# A nanobody against a DUF5067 protein

How does a binder grip a surface where charged groups and small greasy side chains sit close together, many of them on loops? It must cover the nonpolar patches while giving the polar groups partners to replace the water they lose. That is the problem posed by this site on the DUF5067 domain-containing protein of Furfurilactobacillus siliginis. All structures and binding effects described here are computed, not measured.

Target sequence: MTVALLVTVVILTGCGQQNNSSHQHKAVPKQTQPQSVTFTKQTLKTTQGTIKLGTPRLVASALPNRQQFLIPYTFHNTSKKQLVPDDTWTKYISATQAGQSLTTGSLSITGGNSDTDNDAINDSVSPVDAGQTKTVGAMYKVNPTAGPVTLIVKAHQKIIGKLPLPLPAN

Starting nanobody: QVQLVESGGALVQPGGSLRLSCAASGFTISGAHLRWYRQAPGKEREWVAGMYVNRGSPSYEDSVKGRFTISRDDARNTVYLQMNSLKPEDTAVYYCNVFIFNHYWGQGTQVTVSS

Computed backbone of the complex, before any changes:
């Protein structure tokens, strides 16, 4: 009972929602009550920060003959406190491929990554000051032949977006 | 098998001090980003402090700067959080997080600050 998957689920459920006013008594179809969390044009706007997706790429894995799917994004901290981009990402975004939930990837131990990729992943778990923007990345272990990675964007237990991302050529 | 075990949580009066420990096994902490989070009742878990391999000094959330100190002991493979001048708003479950290849979390240790 010590698998990392339980920690990931706890993070999502542990983030909690205080949204009793959002039981949708207004019947507004596209707006979440009363928190203006939206996902349009590859941009996730939350009450704490804005994530704008960049162009994904395949990058080296820590394991031989494997690749990982790196999704660069900008994180703009719209809050009054320091925030960690990956905390916002994991609160709202998950990924699937061929119907299977994906687990996070990691930097290659043996190298072969660009400095830009290394910086993006390292910066994703570091704090960003209030009002600042940082380019960071999310990374998933993928099957390079199983088709696109689909991002599932959820807020207040409701899917507000699905975005299929094709696997790029190397 | 990677394991993180927090300890040191207690009931303490305002103005008091506690030192939390997070013992790691299954890997060495020297190559990892080391972080502390906390979750107060009814609130989301929030980042508190971190030591990062790509930074020269620890980082702290603004409300704990000057009161909390993150540190490490590589020989004991352990991360610490020294908490001074504790306030009732510091009441939370405190979690150790290690980022190397993936996120690894401990089970948490309760800190209660009350009269």
């Amino acid at each position: 009972m010590t698998v990392a998957l339980l920690v990931t689920v706890v993070i999502l459920t542990g983030c909690g929602q205080q949204n009793n006013s959002s039981h949708q008594h207004k019947a507004v179809p596209k707006q979440t009550q009363p928190q203006s969390v939206t996902f349009t044009k590859q941009t996730l706007k939350t009450t704490q920060g804005t994530i704008k997706l960049g162009t994904p790429r395949l990058v080296a894995s820590a394991l031989p003959n494997r690749q990982q799917f790196l999704i660069p994004y900008t994180f703009h901290n719209t809050s009054k406190k320091q925030l960690v981009p990956d905390d916002t990402w994991t609160k709202y975004i998950s990924a699937t491929q061929a119907g299977q939930s994906l687990t996070t990837g990691s930097l290659s131990i043996t190298g072969g990554n660009s400095d830009t990729d290394n910086d993006a992943i390292n910066d994703s778990v570091s704090p960003v000051d209030a009002g600042q923007t940082k380019t960071v990345g999310a990374m998933y272990k993928v099957n390079p032949t199983a088709g696109p990675v689909t991002l599932i964007v959820k807020a207040h237990q409701k899917i507000i977006g699905k975005l299929p991302l094709p696997l790029p050529a190397n | 098998q990677v394991q993180l075990v927090e300890s040191g949580g207690a009931l303490v009066q305002p103005g008091g001090s506690l030192r939390l420990s997070c013992a790691a096994s299954g890997f060495t902490i020297s190559g990892a980003h080391l972080r502390w989070y906390r979750q107060a009742p009814g609130k989301e878990r929030e980042w508190v402090a971190g030591m990062y391999v790509n930074r020269g000094s620890p980082s702290y959330e603004d409300s704990v700067k000057g009161r909390f100190t993150i540190s490490r002991d590589d020989a004991r493979n352990t991360v610490y959080l020294q908490m001074n001048s504790l306030k009732p708003e510091d009441t939370a479950v405190y979690y150790c997080n290690v980022f190397i290849f993936n996120h690894y979390w401990g089970q948490g240790t309760q800190v209660t600050v009350s009269s």

Numbering is sequential along each chain, not by an antibody scheme. Every swap is in the nanobody, and each variant is compared with the working design, the best so far.

## CDR3 near the target's Thr104

Q: The nanobody's Asn102 hydrogen-bonds to the target's Thr104. What does N102D do?

A: It outperforms the start in silico and becomes the working design. Asp102 only grazes Thr104, so direct contacts do not explain the gain. Its negative charge may suit the target's nearby Lys141.

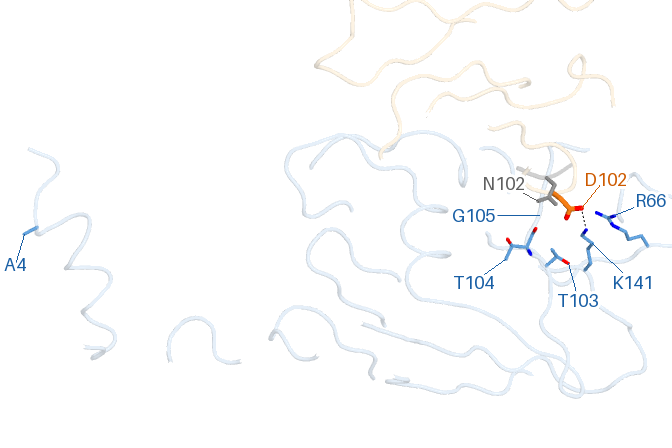
N102D near target Thr103, Thr104, Gly105 and Lys141, with the old side chain gray, the new one orange and target residues blue. These views use one predicted model apiece and draw its polar contacts as dashes; the description keeps to bonds found in a majority of the models.

Q: Asp102 just brushes the target's Thr104. What about the longer acid, D102E?

A: The swap is predicted to be harmless but no help, so Asp stays. Glu102 skims target Thr104 and Ser106, the binder repositions, and its Phe101 leaves target Ile109. Charge may matter more here than length.

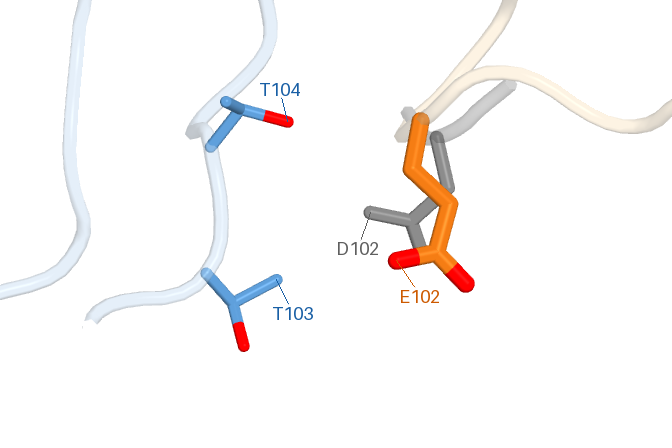
D102E near target Thr103 and Thr104, with the old binder laid onto the new pose.

## The CDRs around the target's Val125

Q: The binder's Arg35 and Phe99 both lie against target Val125, Arg35 also bonding to its backbone, while His103 hydrogen-bonds to target Asp86. How does R35L + F99I + H103Q fare?

A: It underperforms badly in silico, with no reliable binding arrangement. Leucine cannot supply arginine's hydrogen bond, a plausible cause, though the swaps cannot be separated.

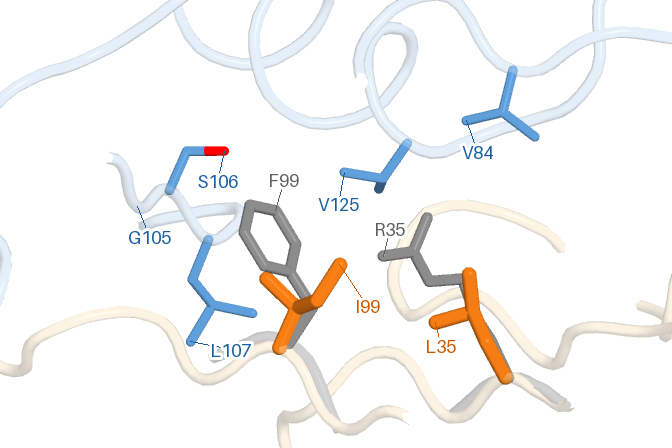
F99I and R35L near target Val84, Ser106 and Val125, laid onto the earlier design's pose.

Q: Tyr52 covers the target's Val125, Ser126 and Pro127 and bonds to the Val125 backbone. Phe101 meets target Ala62, Leu107 and Ile109. What follows from Y52E + F101L?

A: The modelled interaction gets much weaker. The binder moves, with Glu52 keeping only Ser126 and Leu101 only Leu107. Giving up both rings probably leaves nonpolar surface uncovered.

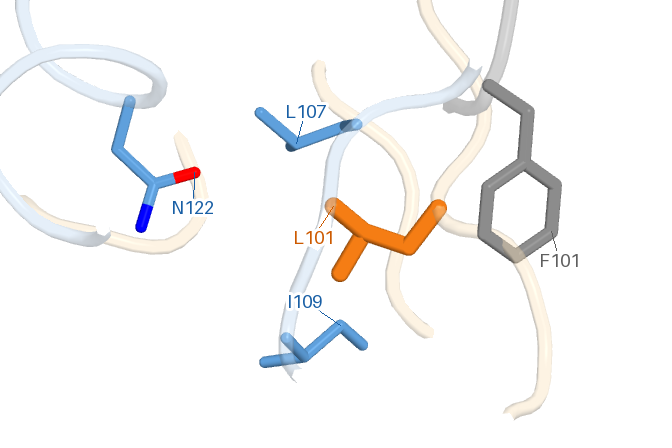
F101L near target Leu107, Ile109 and Asn122, with the old binder laid onto the new pose.

Q: Arg35 and Tyr52 bond to the target's Val125 backbone, and Arg55 grazes its Ser126 and Pro127. What does R35N + Y52M + R55L do?

A: The combination is predicted to be very harmful. Asn35 and Leu55 make no lasting contact, and Met52 rests on Ser126 and Pro127 alone. Losing both bonds to Val125 is a likely reason.

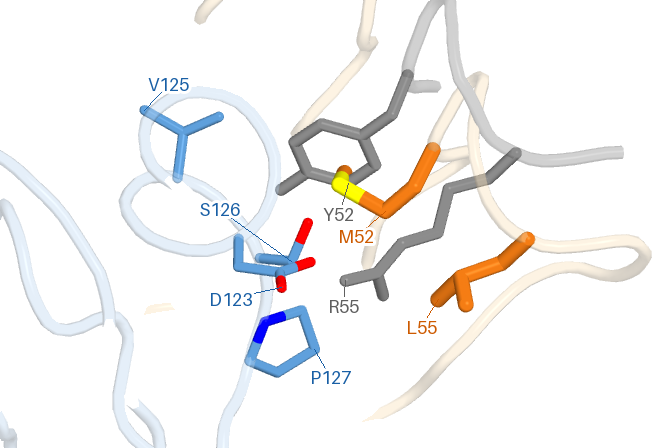
Y52M and R55L beside target Asp123, Val125, Ser126 and Pro127.

Q: Val53 and Ile100 have no regular partner, and Ser59 brushes the target's Pro127. How about V53M + S59N + I100V?

A: This variant underperforms in silico. Asn59 settles against Pro127, while Met53 and Val100 stay unengaged. The contacts do not account for the decline.

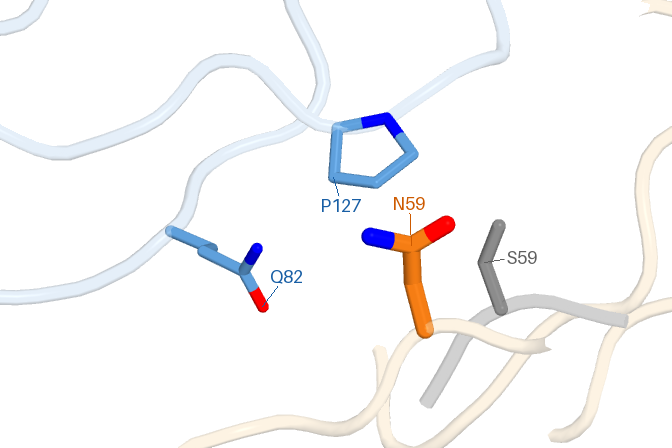
S59N near target Gln82 and Pro127.

Q: Phe99 rests against the target's Val125. What happens with F99N alone?

A: The modelled interaction weakens sharply. Asn99 hardly reaches Val125, and the binder's Phe101 loses target Ile109. A small polar amide is probably poor cover for valine's methyl groups.

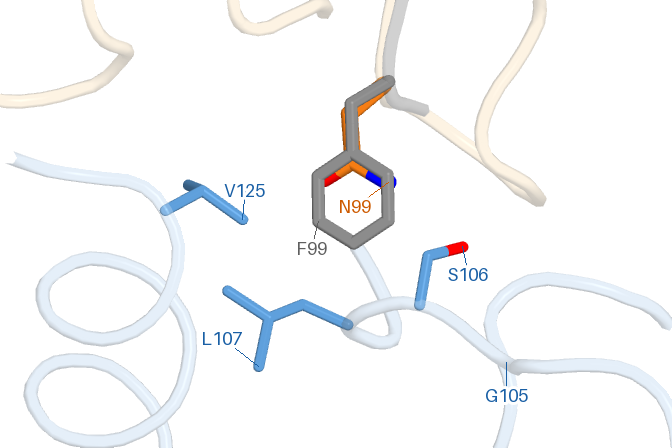
F99N among target Gly105, Ser106, Leu107 and Val125.

Q: His33 lies against the target's Asn122 and Val125 and hydrogen-bonds to Asn122, while His103 bonds to target Asp86. What comes of H33L + H103S?

A: A large loss is predicted. Leu33 only skims its partners, and Ser103 grazes target Thr104 instead of bonding to Asp86. The binder shifts, with Val53 replacing Phe101 against target Ile109. Either lost hydrogen bond could be responsible.

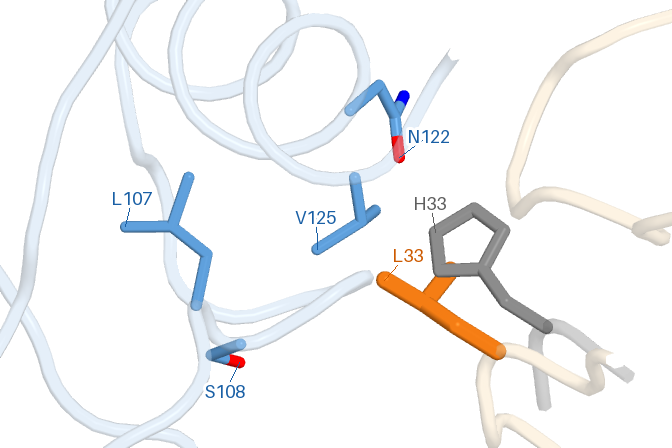
H33L among target Leu107, Ser108, Asn122 and Val125.

Q: Return to Phe99, against the target's Val125. What does F99L do?

A: The modelled interaction is essentially unchanged, and Phe stays. Leu99 contacts both Val125 and target Ser106. Set beside the asparagine result, this suggests that the position needs nonpolar bulk but not necessarily a ring.

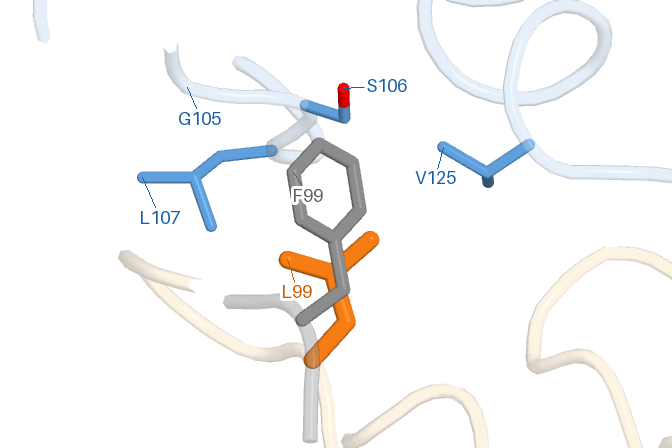
F99L among target Gly105, Ser106, Leu107 and Val125.

Q: His33 bonds to the target's Asn122, Arg35 bonds to its Val125 backbone, and Ile100 is unengaged. How does H33R + R35K + I100L fare?

A: It is predicted to be severely harmful, and no dependable complex emerges. Arginine may be too long for position 33, or lysine may lack the bonding geometry needed at 35.

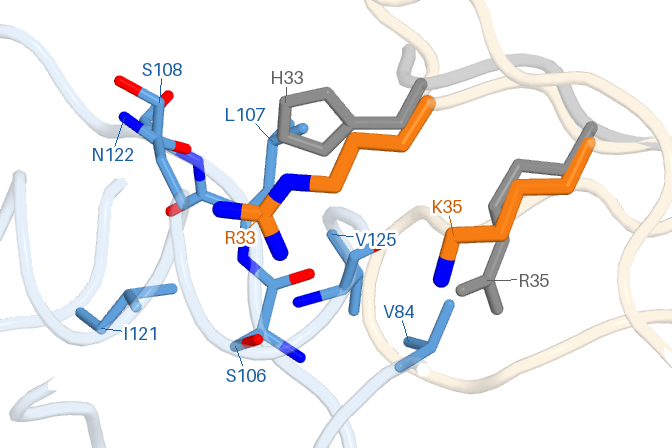
H33R and R35K near target Val84, Asn122 and Val125, laid onto the earlier design's pose.

## CDR2 and its neighbouring loops

Q: Arg55 makes only glancing contact with the target's Ser126 and Pro127. What about R55Y?

A: It underperforms by a wide margin in silico. Tyr55 hydrogen-bonds to target Asp123, and Phe101 gains a backbone bond to target Ser106 as the binder moves. These gains do not explain the loss, which may reflect the missing positive charge near Asp123 or the altered fit.

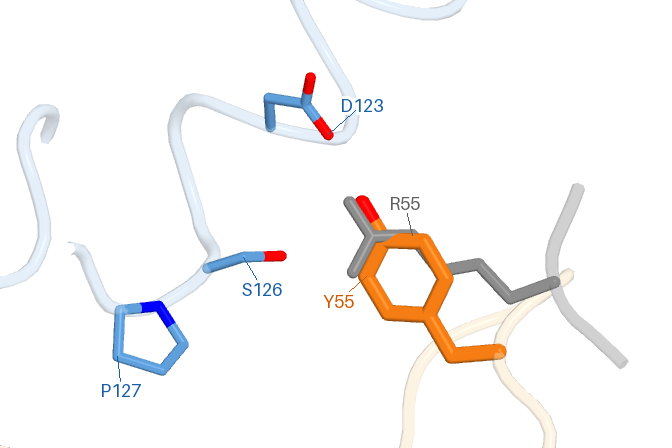
R55Y beside target Asp123, Ser126 and Pro127.

Q: Gly31 and Ala32 make no lasting contact, and Ser59 grazes the target's Pro127. What does the bulkier G31I + A32W + S59W do?

A: The modelled interaction gets weaker. Ile31 brushes target Ile109, Trp32 leans on it, and Trp59 covers target Ser126 and Pro127. The added contact does not explain this, though the large side chains may strain the binder's loops.

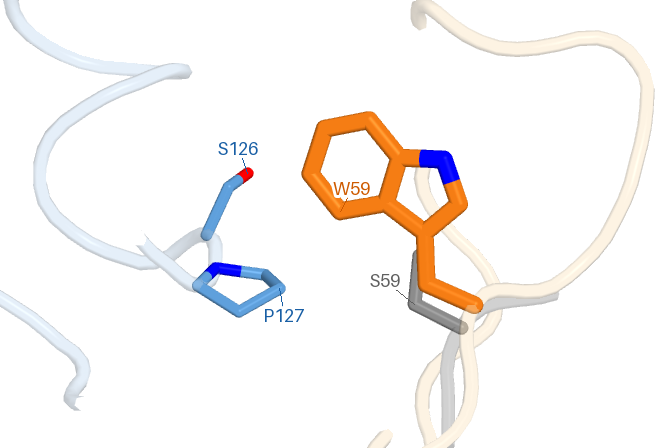
S59W beside target Ser126 and Pro127.

Q: Arg55 skims the target's Ser126 and Pro127, Phe99 meets its Val125, and Ile100 has no partner. What follows from R55K + F99Y + I100V?

A: The set is predicted to be helpful, and all three swaps enter the working design. Lys55 forms a salt bridge with target Asp123, Tyr99 contacts target Ser106 and Val125, and Val100's backbone bonds to Ser106. Elsewhere, Tyr60's backbone bonds to target Gln82, while Phe101 leaves target Ile109. The charge pair is an appealing explanation, but no swap is isolated.

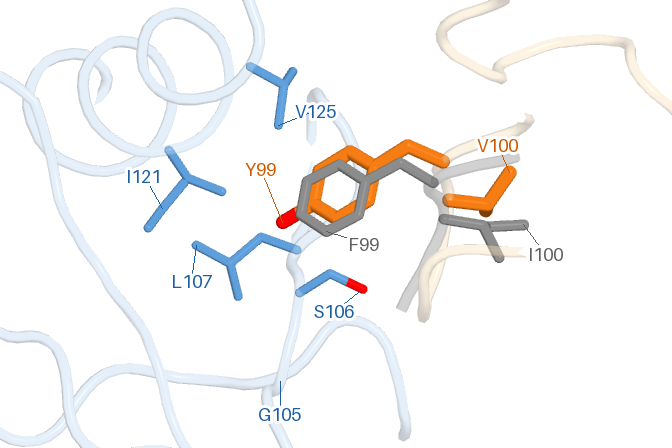
F99Y and I100V near target Gly105, Ser106, Leu107, Ile121 and Val125.

Q: His33, Tyr52 and His103 hydrogen-bond to the target's Asn122, Val125 backbone and Asp86, respectively. How does H33N + Y52L + H103N fare?

A: The modelled interaction becomes far weaker. Both asparagines preserve the histidines' bonds, but Leu52 retains only target Ser126. Val53 gains target Asn122, and Tyr60 loses target Gln82. Suspicion falls on the missing tyrosine, without proof.

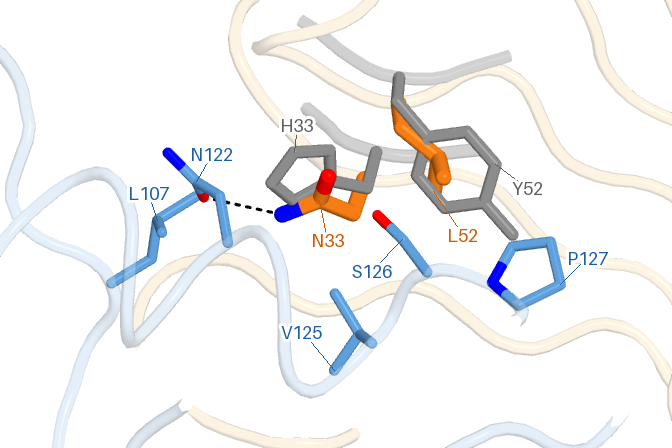
Y52L and H33N near target Asn122, Val125, Ser126 and Pro127.

Q: Ser59 brushes the target's Pro127, and Tyr99 lies against its Ser106 and Val125. What does S59F + Y99A do?

A: It underperforms heavily in silico. Phe59 meets Pro127, but Ala99 only grazes Ser106. The binder's Trp47 and Tyr60 lose target Gln82, and Asn54 comes away from target Asn122. A cavity at 99 may loosen the wider interface.

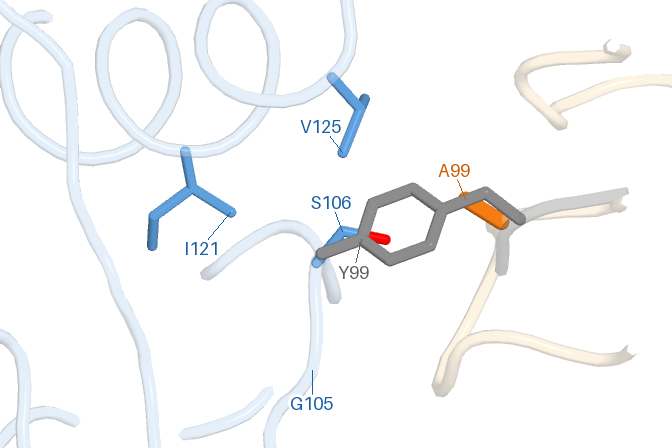
Y99A near target Gly105, Ser106, Ile121 and Val125.

Q: Arg35 and Tyr52 bond to the target's Val125 backbone, and Lys55 pairs with its Asp123. What about R35Y + Y52S + K55R?

A: The predicted harm is large, and no trustworthy docking is found. Arginine at 55 was tolerated earlier, so disturbing both partners of Val125 is the likelier cause.

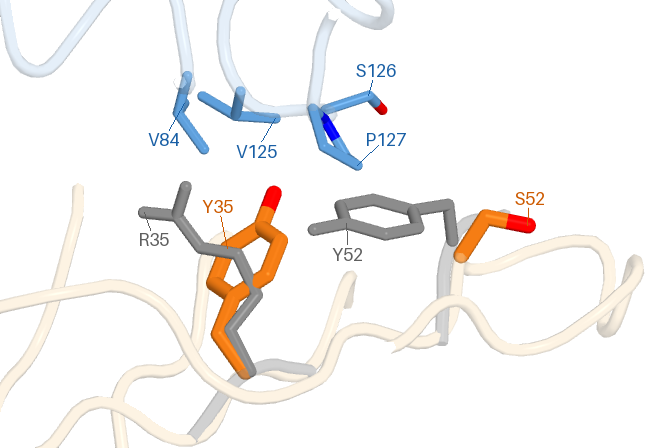
Y52S and R35Y near target Val84, Val125, Ser126 and Pro127, laid onto the earlier design's pose.

Q: Gly56 has no regular partner, and Val100's backbone bonds to the target's Ser106. What comes of G56P + V100L?

A: The modelled interaction gets stronger, and both swaps are kept. Leu100 bonds backbone to backbone with target Leu107, Ser59 settles on target Pro127, and Tyr99 reaches target Thr104. Pro56 stays unengaged but may stiffen CDR2. Either swap could supply the gain.

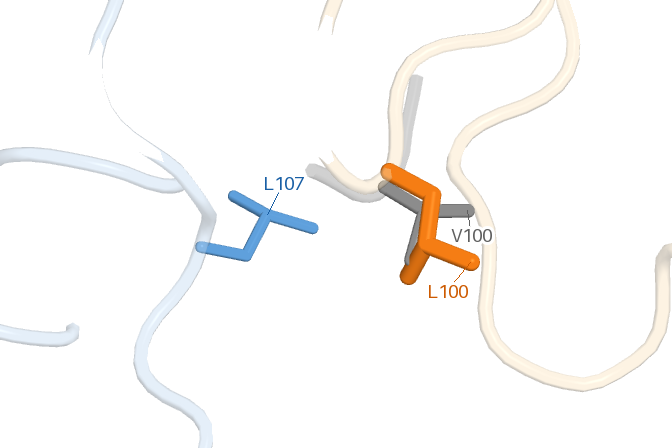
V100L beside target Leu107.

## The whole interface

This last variant is the best overall and far outperforms the start in silico. Relative to the start, it carries R55K + G56P + F99Y + I100L + N102D.

Final nanobody: QVQLVESGGALVQPGGSLRLSCAASGFTISGAHLRWYRQAPGKEREWVAGMYVNKPSPSYEDSVKGRFTISRDDARNTVYLQMNSLKPEDTAVYYCNVYLFDHYWGQGTQVTVSS

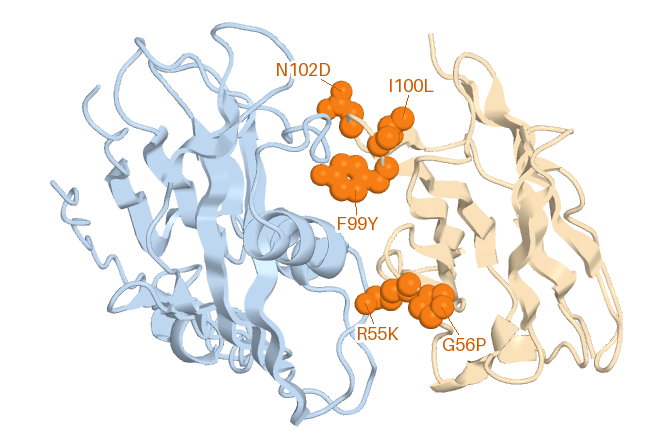
The final complex, with the target pale blue, the binder pale orange and side chains that differ from the start as orange spheres.

What does this target want? The predictions favor surrounding its Val125 with the binder's His33, Arg35, Tyr52 and a substantial, largely nonpolar residue at 99. Arg35 and Tyr52 combine contact with hydrogen bonds to the target's backbone, and His33 bonds to target Asn122. Every variant replacing any of these three fared much worse, though always alongside other swaps. At 99, Phe and Leu are comparable, and the final Tyr adds a bond to the backbone of target Gly105.

Around that centre, the predictions favor complementary charges: Lys55 for target Asp123, and Asp102, which pairs with target Lys141 in the final model. Leu100 adds backbone pairing with target Leu107. The framework also contributes, although these positions were never varied: Tyr37 meets target Asp87, Glu44 and Glu46 pair with target Lys91 and Lys81, and Trp47 covers target Gln82, Val84 and Pro127.

The predictions argue against a small or amide side chain at 99, tyrosine at 55, and giving up the bonds to the target's Val125 backbone. Nor do they reward bulk for its own sake, since added contact can accompany a weaker modelled interaction.